# Edits to a minibinder against ComE operon protein 2

The target is ComE operon protein 2.

Target sequence: MERISWDQYFMAQSHLLSLRSTCERLMVGATIVRDKRIIAGGYNGSVSGSDHCIDKGCYVIDGHCVRTIHAEINALLQCAKFGVATDGAELYVTHFPCLHCCKSIIQAGIKSVYYATDYKNHSYAVELFQNAGIHVEKVELEQVAIELIPKQ

Starting binder sequence: GIYRWDDGDVTAEFDVDKKELVSSFDADKFSDDELFEIFLDAFELWEKIAKDFGISLKDANLRIKVYRDN

Folding the sequences together gives this model.
């Protein structure tokens, strides 16, 4: 019996999480995987106890919404909060990580980064991933489509 | 033909001619952990249907429709 490939499965899970995002500009989701198990996940959203972009609008400085924490960072912080090691794990994220997330991903010991959609793809972030020996690969969803439909 | 499943929380519809399974649910009714489980169930159903109808998985499509209040 055929099964969905692991890379398609984990990437689809990241897309599901992105639908929980409260950011009006971009919905991002991420999963951290070890030994074919999802050990953490995250989506971009406001700091705990603060207003969401969907409720109060984005607070944009230098082209970035500063109200939210990025999905990758929320996933890493979930590991930190619950005492789960990230060294040697894999990251599946819906969009190419920003430069700040790239540095955090490297320092967390993530060995592989899979992303579905190009998003700015800063050349310095690419260089940093390469210099750190991190495997970076684009994984687009194939047979699985996930749609958010506003209730009327 | 079209085959339907409905457990009160999730509806699924398989179109044999299109080789497409559509799974639909209201995200506002569930926690993040419950959504994760619903998603896993959709994948398992999709794989089972492809097997039961003799369809290669790479020819079968899964569409997941997530309904949410704005």

All structures and effects on binding described here are computed predictions, not laboratory measurements.

## Tyrosine in place of Asp28, glutamate in place of Ser56, glutamine in place of Arg68

In the starting binder, the first baseline, loop residues Asp28 and Ser56 form a salt bridge with target Lys151 and a hydrogen bond with target Glu2, respectively. Strand residue Arg68 contacts target Leu19, Leu148, Ile149 and Lys151. Predicted binding is weakened relative to the baseline. The salt bridge disappears, Gln68 loses the hydrogen bonds to target Leu19 and Lys151, and Glu56 probably repels target Glu2. Any of these could contribute.

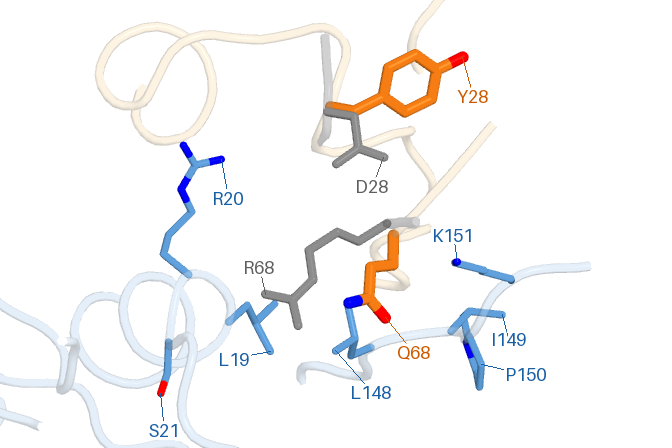
Glutamine in place of Arg68 and tyrosine in place of Asp28 near target Leu19 and Lys151, with old side chains gray, new ones orange and target residues blue. Each close-up shows one of several predicted models, with close polar atoms joined by dashes; only those that persist from model to model count as bonds in the text.

## Phenylalanine in place of Leu62, valine in place of Ile64, alanine in place of Arg68

These residues lie in the binder's fourth strand, which pairs with the target backbone from Gln143 to Lys151. The mutant seems binding-neutral in the prediction. Ala68 gives up target Leu19 and Leu148, while Val64 meets target Ile146. The backbone pairing survives, which may explain the tolerance.

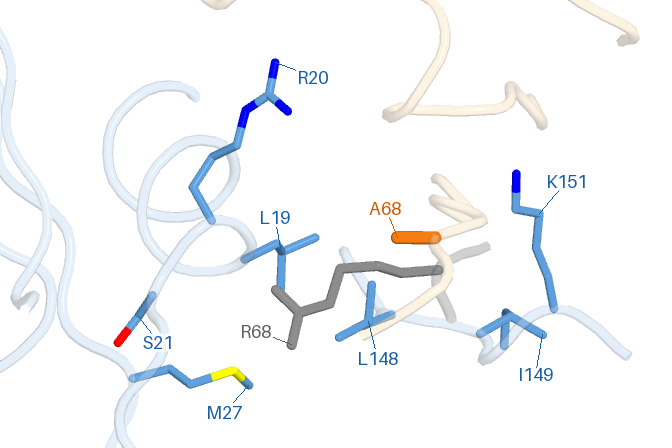
Alanine in place of Arg68, near target Leu19 and Leu148.

## Tyrosine in place of Phe43

On the binder's helix, Phe43 rests against target Ile4, Tyr9, Ala12 and Val144. Relative to the baseline, computed binding improves. Tyrosine stays against target Ile4 and Tyr9 and adds a hydrogen bond to the backbone of that isoleucine, while binder Glu47 loses its own. The likely advantage is a ring that supplies both packing and a hydroxyl. This edit is carried forward.

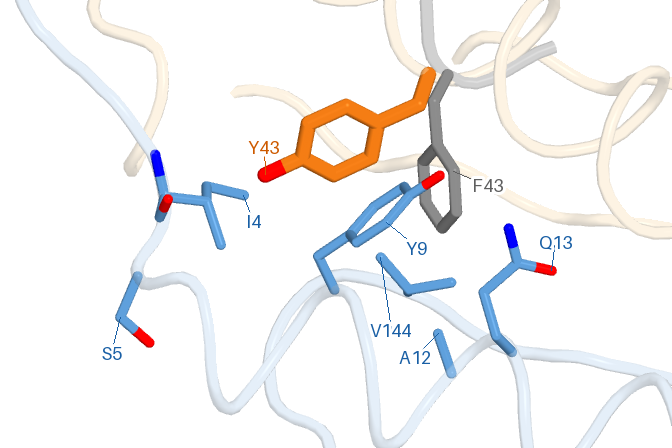
Tyrosine in place of Phe43, near target Ile4 and Tyr9.

## Leucine in place of Lys29, glycine in place of Phe39, alanine in place of Val66

The binder's loop residue Lys29 has no stable target contact, helical Phe39 touches target Tyr9, Ala12, Gln13, Leu16 and Val144, and strand residue Val66 meets target Leu19. The mutant is predicted to be far inferior to the baseline. Gly39 only grazes the target, and Ala66 no longer reaches target Leu19. Lost hydrophobic packing is a likely cause, and glycine may also destabilize the helix.

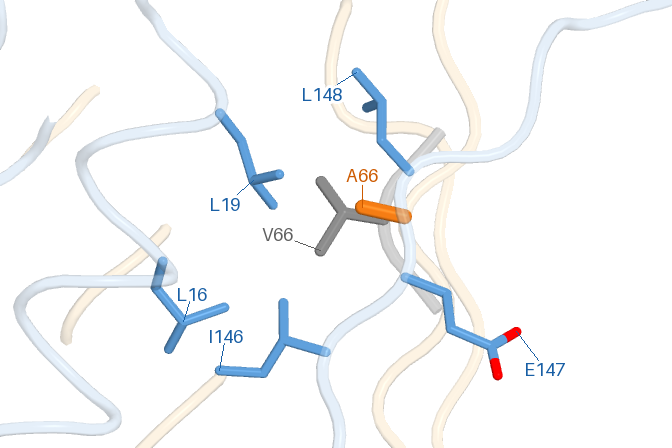
Alanine in place of Val66, near target Leu16 and Leu19.

## Phenylalanine in place of Asn61

Asn61, in the binder's fourth strand, only brushes target Gln143. The edit is predicted to weaken binding. The ring lies against target Gln143, but binder Trp46 loses contact with target Val144. Packing beside a polar residue may be poor compensation for that hydrophobic contact.

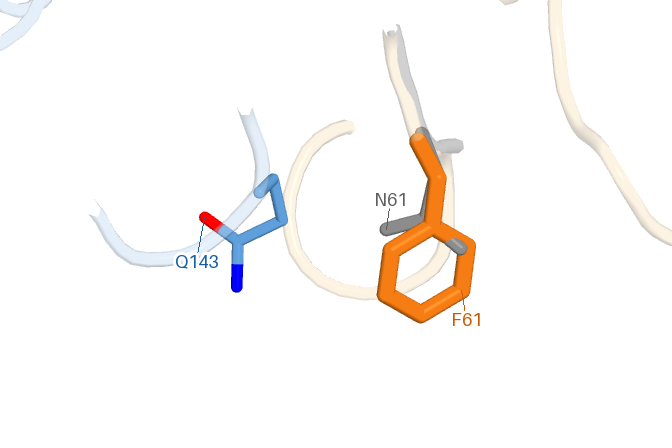
Phenylalanine in place of Asn61, near target Gln143.

## Alanine in place of Val66

Binder Val66 touches target Leu19 and shares backbone hydrogen bonds with target Glu147 and Ile149. The expected result is a large loss in affinity. The backbone bonds remain, but the leucine contact goes, and binder Phe39 parts from target Leu16. This edit suffices for a large loss, suggesting that strand pairing needs side-chain packing here.

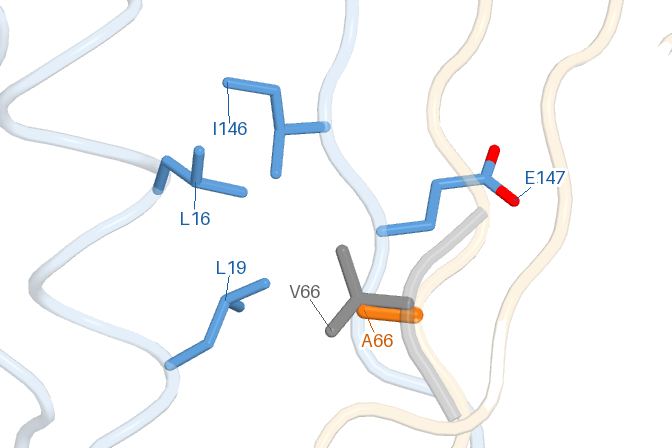
Alanine in place of Val66, near target Leu19 and Ile146.

## Asparagine in place of Asp32

Asp32, on the binder's helix, touches target Leu17 and forms a salt bridge with target Arg20. Modelled binding is weakened relative to the baseline. Asparagine keeps both partners but offers the arginine only a neutral hydrogen bond. Because the shapes are so similar, the negative charge probably matters.

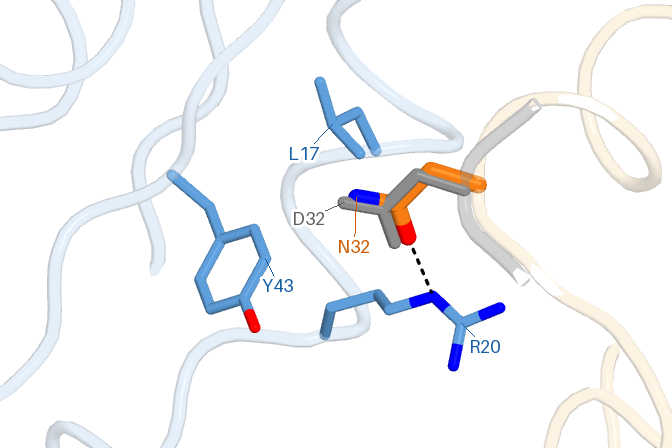
Asparagine in place of Asp32, near target Leu17 and Arg20.

## Isoleucine in place of Ala27, histidine in place of Leu40, isoleucine in place of Leu57

In the binder's loops, Ala27 bonds through its backbone to target Arg20, and Leu57 contacts target Glu2, Arg3, Ile4 and Gln143. Helical Leu40 rests on target Tyr9. Together the edits seem to help predicted binding. Ile27 adds packing against target Leu19 and Arg20, and His40 hydrogen-bonds to target Tyr9, while Ile57 retains its packing but loses its backbone bonds. Either gain could be responsible, as no edit is isolated. All three join Tyr43 in the baseline.

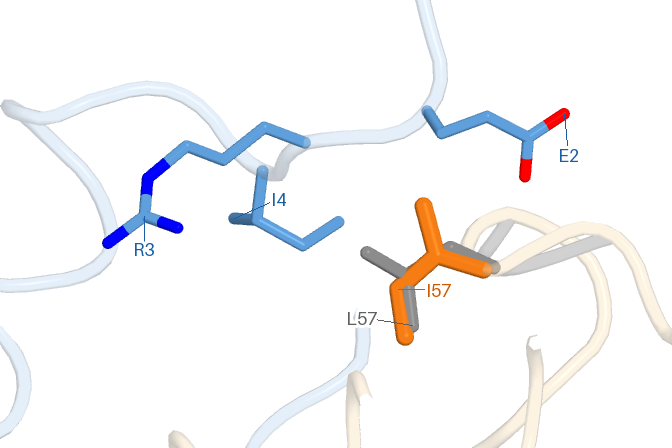
Isoleucine in place of Leu57, near target Glu2, Arg3 and Ile4.

## Aspartate in place of Phe25

Phe25, in the binder's third strand, lies against target Leu16. Relative to the baseline, computed binding deteriorates sharply. Aspartate makes no lasting target contact, and binder Ile27 loses its backbone bond to target Arg20. A short, charged group probably cannot replace a ring on this hydrophobic surface.

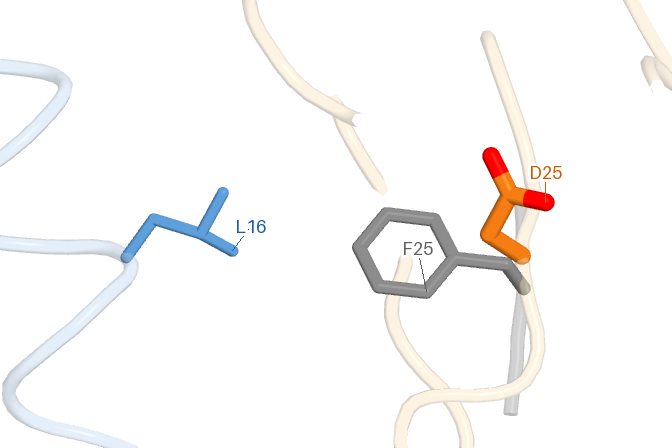
Aspartate in place of Phe25, near target Leu16.

## Phenylalanine in place of Tyr67

Tyr67, in the binder's fourth strand, touches target Ile149 and Lys151. The mutant is predicted to bind on par with the baseline. Phenylalanine preserves both contacts, so the hydroxyl appears dispensable.

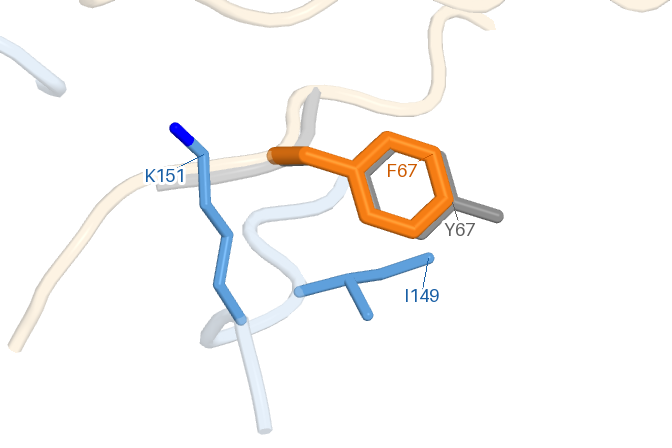
Phenylalanine in place of Tyr67, near target Ile149 and Lys151.

## Glutamate in place of Asp28

The binder's loop residue Asp28 forms a salt bridge with target Lys151. The edit is predicted to leave binding unchanged. Glutamate keeps the bridge, presumably because the flexible lysine accommodates a longer partner.

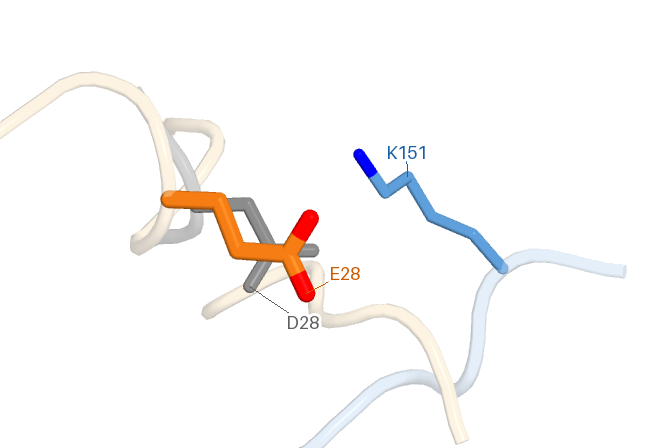
Glutamate in place of Asp28, near target Lys151.

## Arginine in place of Leu35

Leu35, on the binder's helix, sits against target Leu16 and Arg20. A loss in affinity is expected. The new arginine leaves target Leu16 and brings positive charge close to target Arg20, while binder Phe25 also loses its leucine contact. Repulsion and poorer hydrophobic coverage probably both contribute.

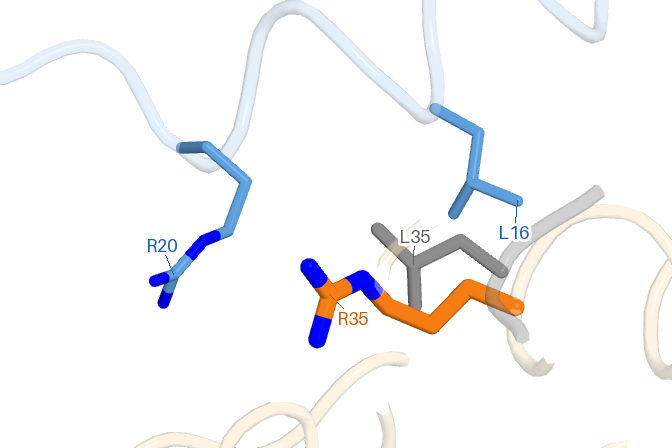
Arginine in place of Leu35, near target Leu16 and Arg20.

## Glutamate in place of Phe25 and Phe30, leucine in place of Val66

Binder Phe25 and Val66 touch target Leu16 and Leu19, respectively, and loop residue Phe30 bonds through its backbone to target Arg20. Predicted binding is greatly weakened relative to the baseline. Glu30 keeps that bond, but Glu25 and Leu66 lose the leucine contacts. This fits the earlier losses at binder positions 25 and 66, although each edit's share is unknown.

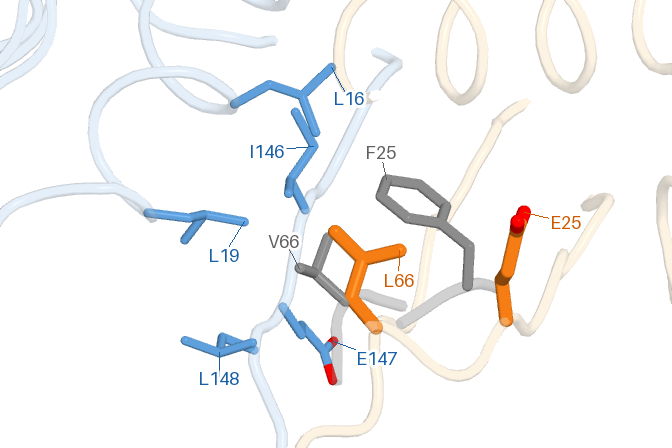
Leucine in place of Val66 and glutamate in place of Phe25, near target Leu16 and Leu19.

## Isoleucine in place of Arg63

Arg63, in the binder's fourth strand, forms a salt bridge with target Glu147. As modelled, the edit seems binding-neutral. Isoleucine rests against the same glutamate, suggesting that the charge pair adds little or that packing replaces it.

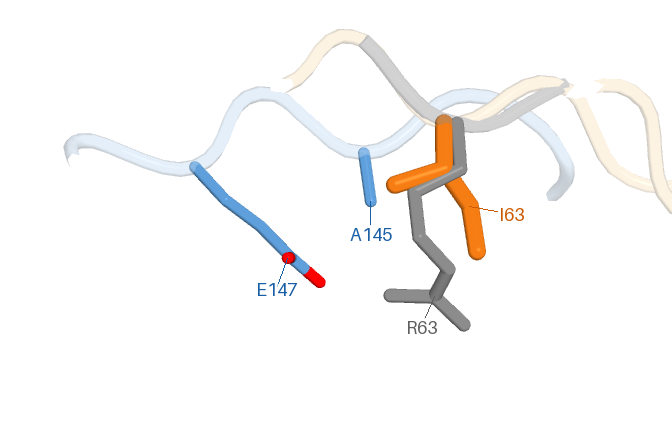
Isoleucine in place of Arg63, near target Ala145 and Glu147.

## Threonine in place of Val22, leucine in place of Phe36, phenylalanine in place of Tyr67

The binder's strand residue Val22 has no stable target contact. Helical Phe36 touches target Gln13, Leu17, Thr31 and Ile38, and binder Tyr67 meets target Ile149 and Lys151. Relative to the baseline, computed binding remains about the same. Leu36 retains target Leu17 and trades the other partners for target Ala40, while Thr22 and Phe67 behave like their predecessors. A smaller hydrophobic residue may suffice at position 36.

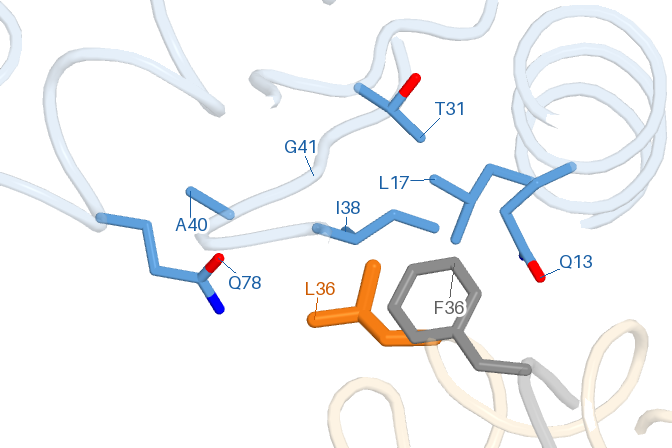
Leucine in place of Phe36, near target Gln13, Leu17 and Ala40.

## Histidine in place of Ser56

In this baseline, the binder's loop residue Ser56 only skims target Glu2. The mutant is expected to be on par with the baseline. Histidine makes only glancing contact with target Met1 and Glu2, probably too little to matter.

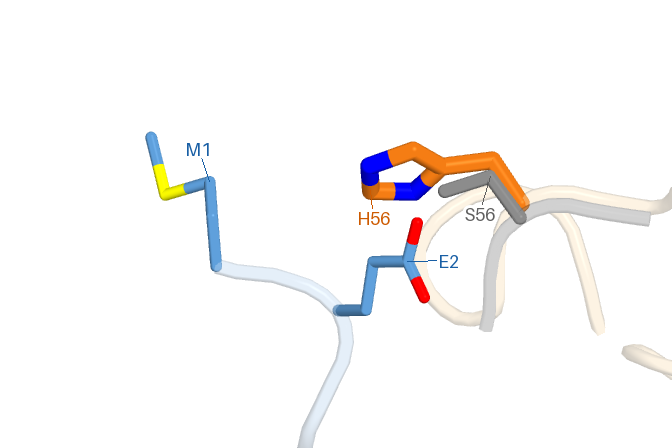
Histidine in place of Ser56, near target Met1 and Glu2.

## Proline in place of Asp26

Asp26, in the binder's third strand, lies against target Lys151 in a salt bridge. The edit is predicted to leave binding unchanged. Proline has no persistent target contact, and binder Asp28 also loses its bridge. These charge pairs may contribute little, or new contacts, such as binder Phe39 with target Leu16, may compensate.

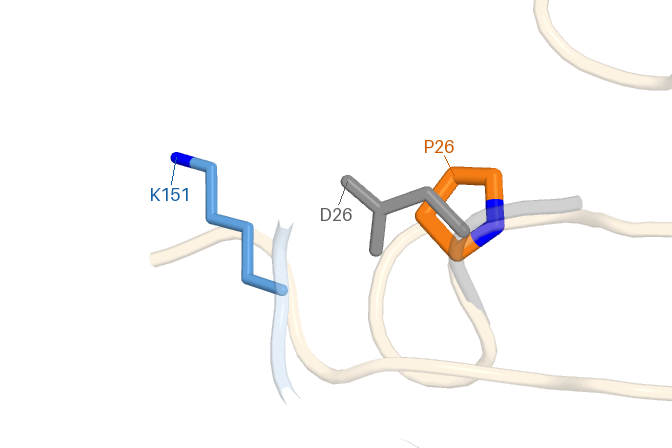
Proline in place of Asp26, near target Lys151.

## Tyrosine in place of Arg63

Binder Arg63 pairs with the charge of target Glu147. The prediction indicates no real difference in affinity. Tyrosine instead leans on target Ala145, again suggesting that this salt bridge is replaceable.

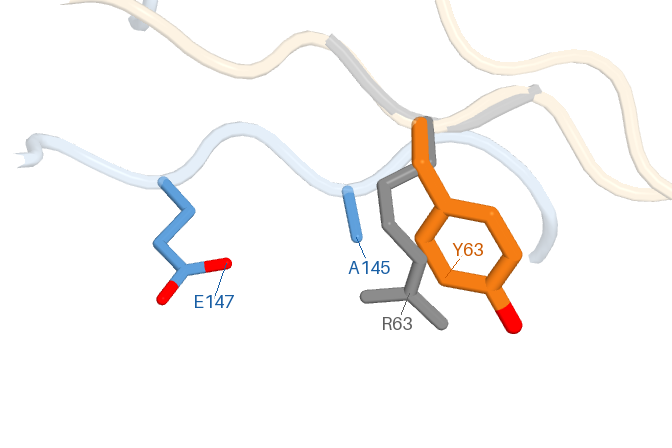
Tyrosine in place of Arg63, near target Ala145 and Glu147.

## Proline in place of Ser56, phenylalanine in place of Asn61, alanine in place of Val66

Binder Ser56 and Asn61 lightly touch target Glu2 and Gln143, respectively, and binder Val66 meets target Leu19. Predicted binding is greatly weakened relative to the baseline. The mutant cannot be placed reliably on the target, so its contacts offer no explanation. Phe61 and Ala66 are each unfavorable alone in an earlier baseline and probably contribute, whereas the effect of Pro56 is unknown.

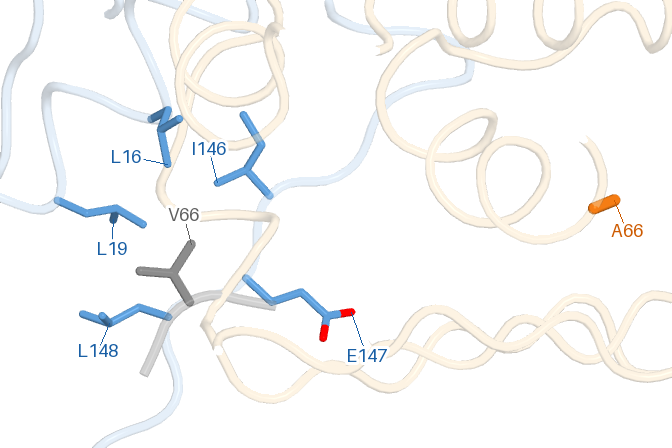
Alanine in place of Val66, with the mutant laid onto the baseline's pose near target Leu16 and Leu19.

## The resulting design

The best design carries isoleucine in place of Ala27, histidine in place of Leu40, tyrosine in place of Phe43 and isoleucine in place of Leu57. It is predicted to bind far better than the starting binder, with a confidently modelled interface.

Final binder sequence: GIYRWDDGDVTAEFDVDKKELVSSFDIDKFSDDELFEIFHDAYELWEKIAKDFGISIKDANLRIKVYRDN

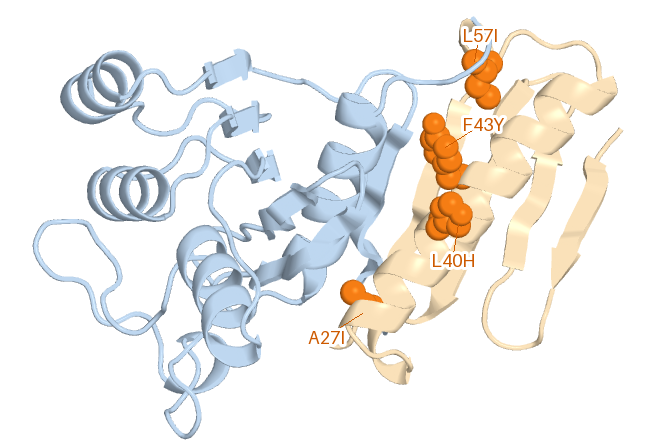
The final complex, with the target pale blue, the binder pale orange and side chains that differ from the start as orange spheres.

## What this target wants from a binder

The predictions favor a binder strand, positions 62 to 68, paired with the target backbone from Gln143 to Lys151, together with hydrophobic cover for target Leu16 and Leu19. Valine at binder position 66 and phenylalanine at 25 have the strongest support, followed by leucine at 35. Binder Phe39 makes broad contact with the same target helix, although its contribution is never isolated.

Among polar groups, the predictions favor a negative charge at binder position 32, facing target Arg20, and tyrosine at binder position 43, reaching the backbone of target Ile4. Binder Ile27, His40 and Ile57 are favored as a set. Binder positions 26, 36, 63 and 67 tolerate the replacements tried, and position 28 accepts either acidic residue.

The predictions argue against alanine at binder position 66, an acid at 25, a neutral amide at 32, a positive charge at 35 and phenylalanine at 61. Glycine at 39, glutamate at 56 and leucine at 66 are also suspect, though only on the evidence of combined edits.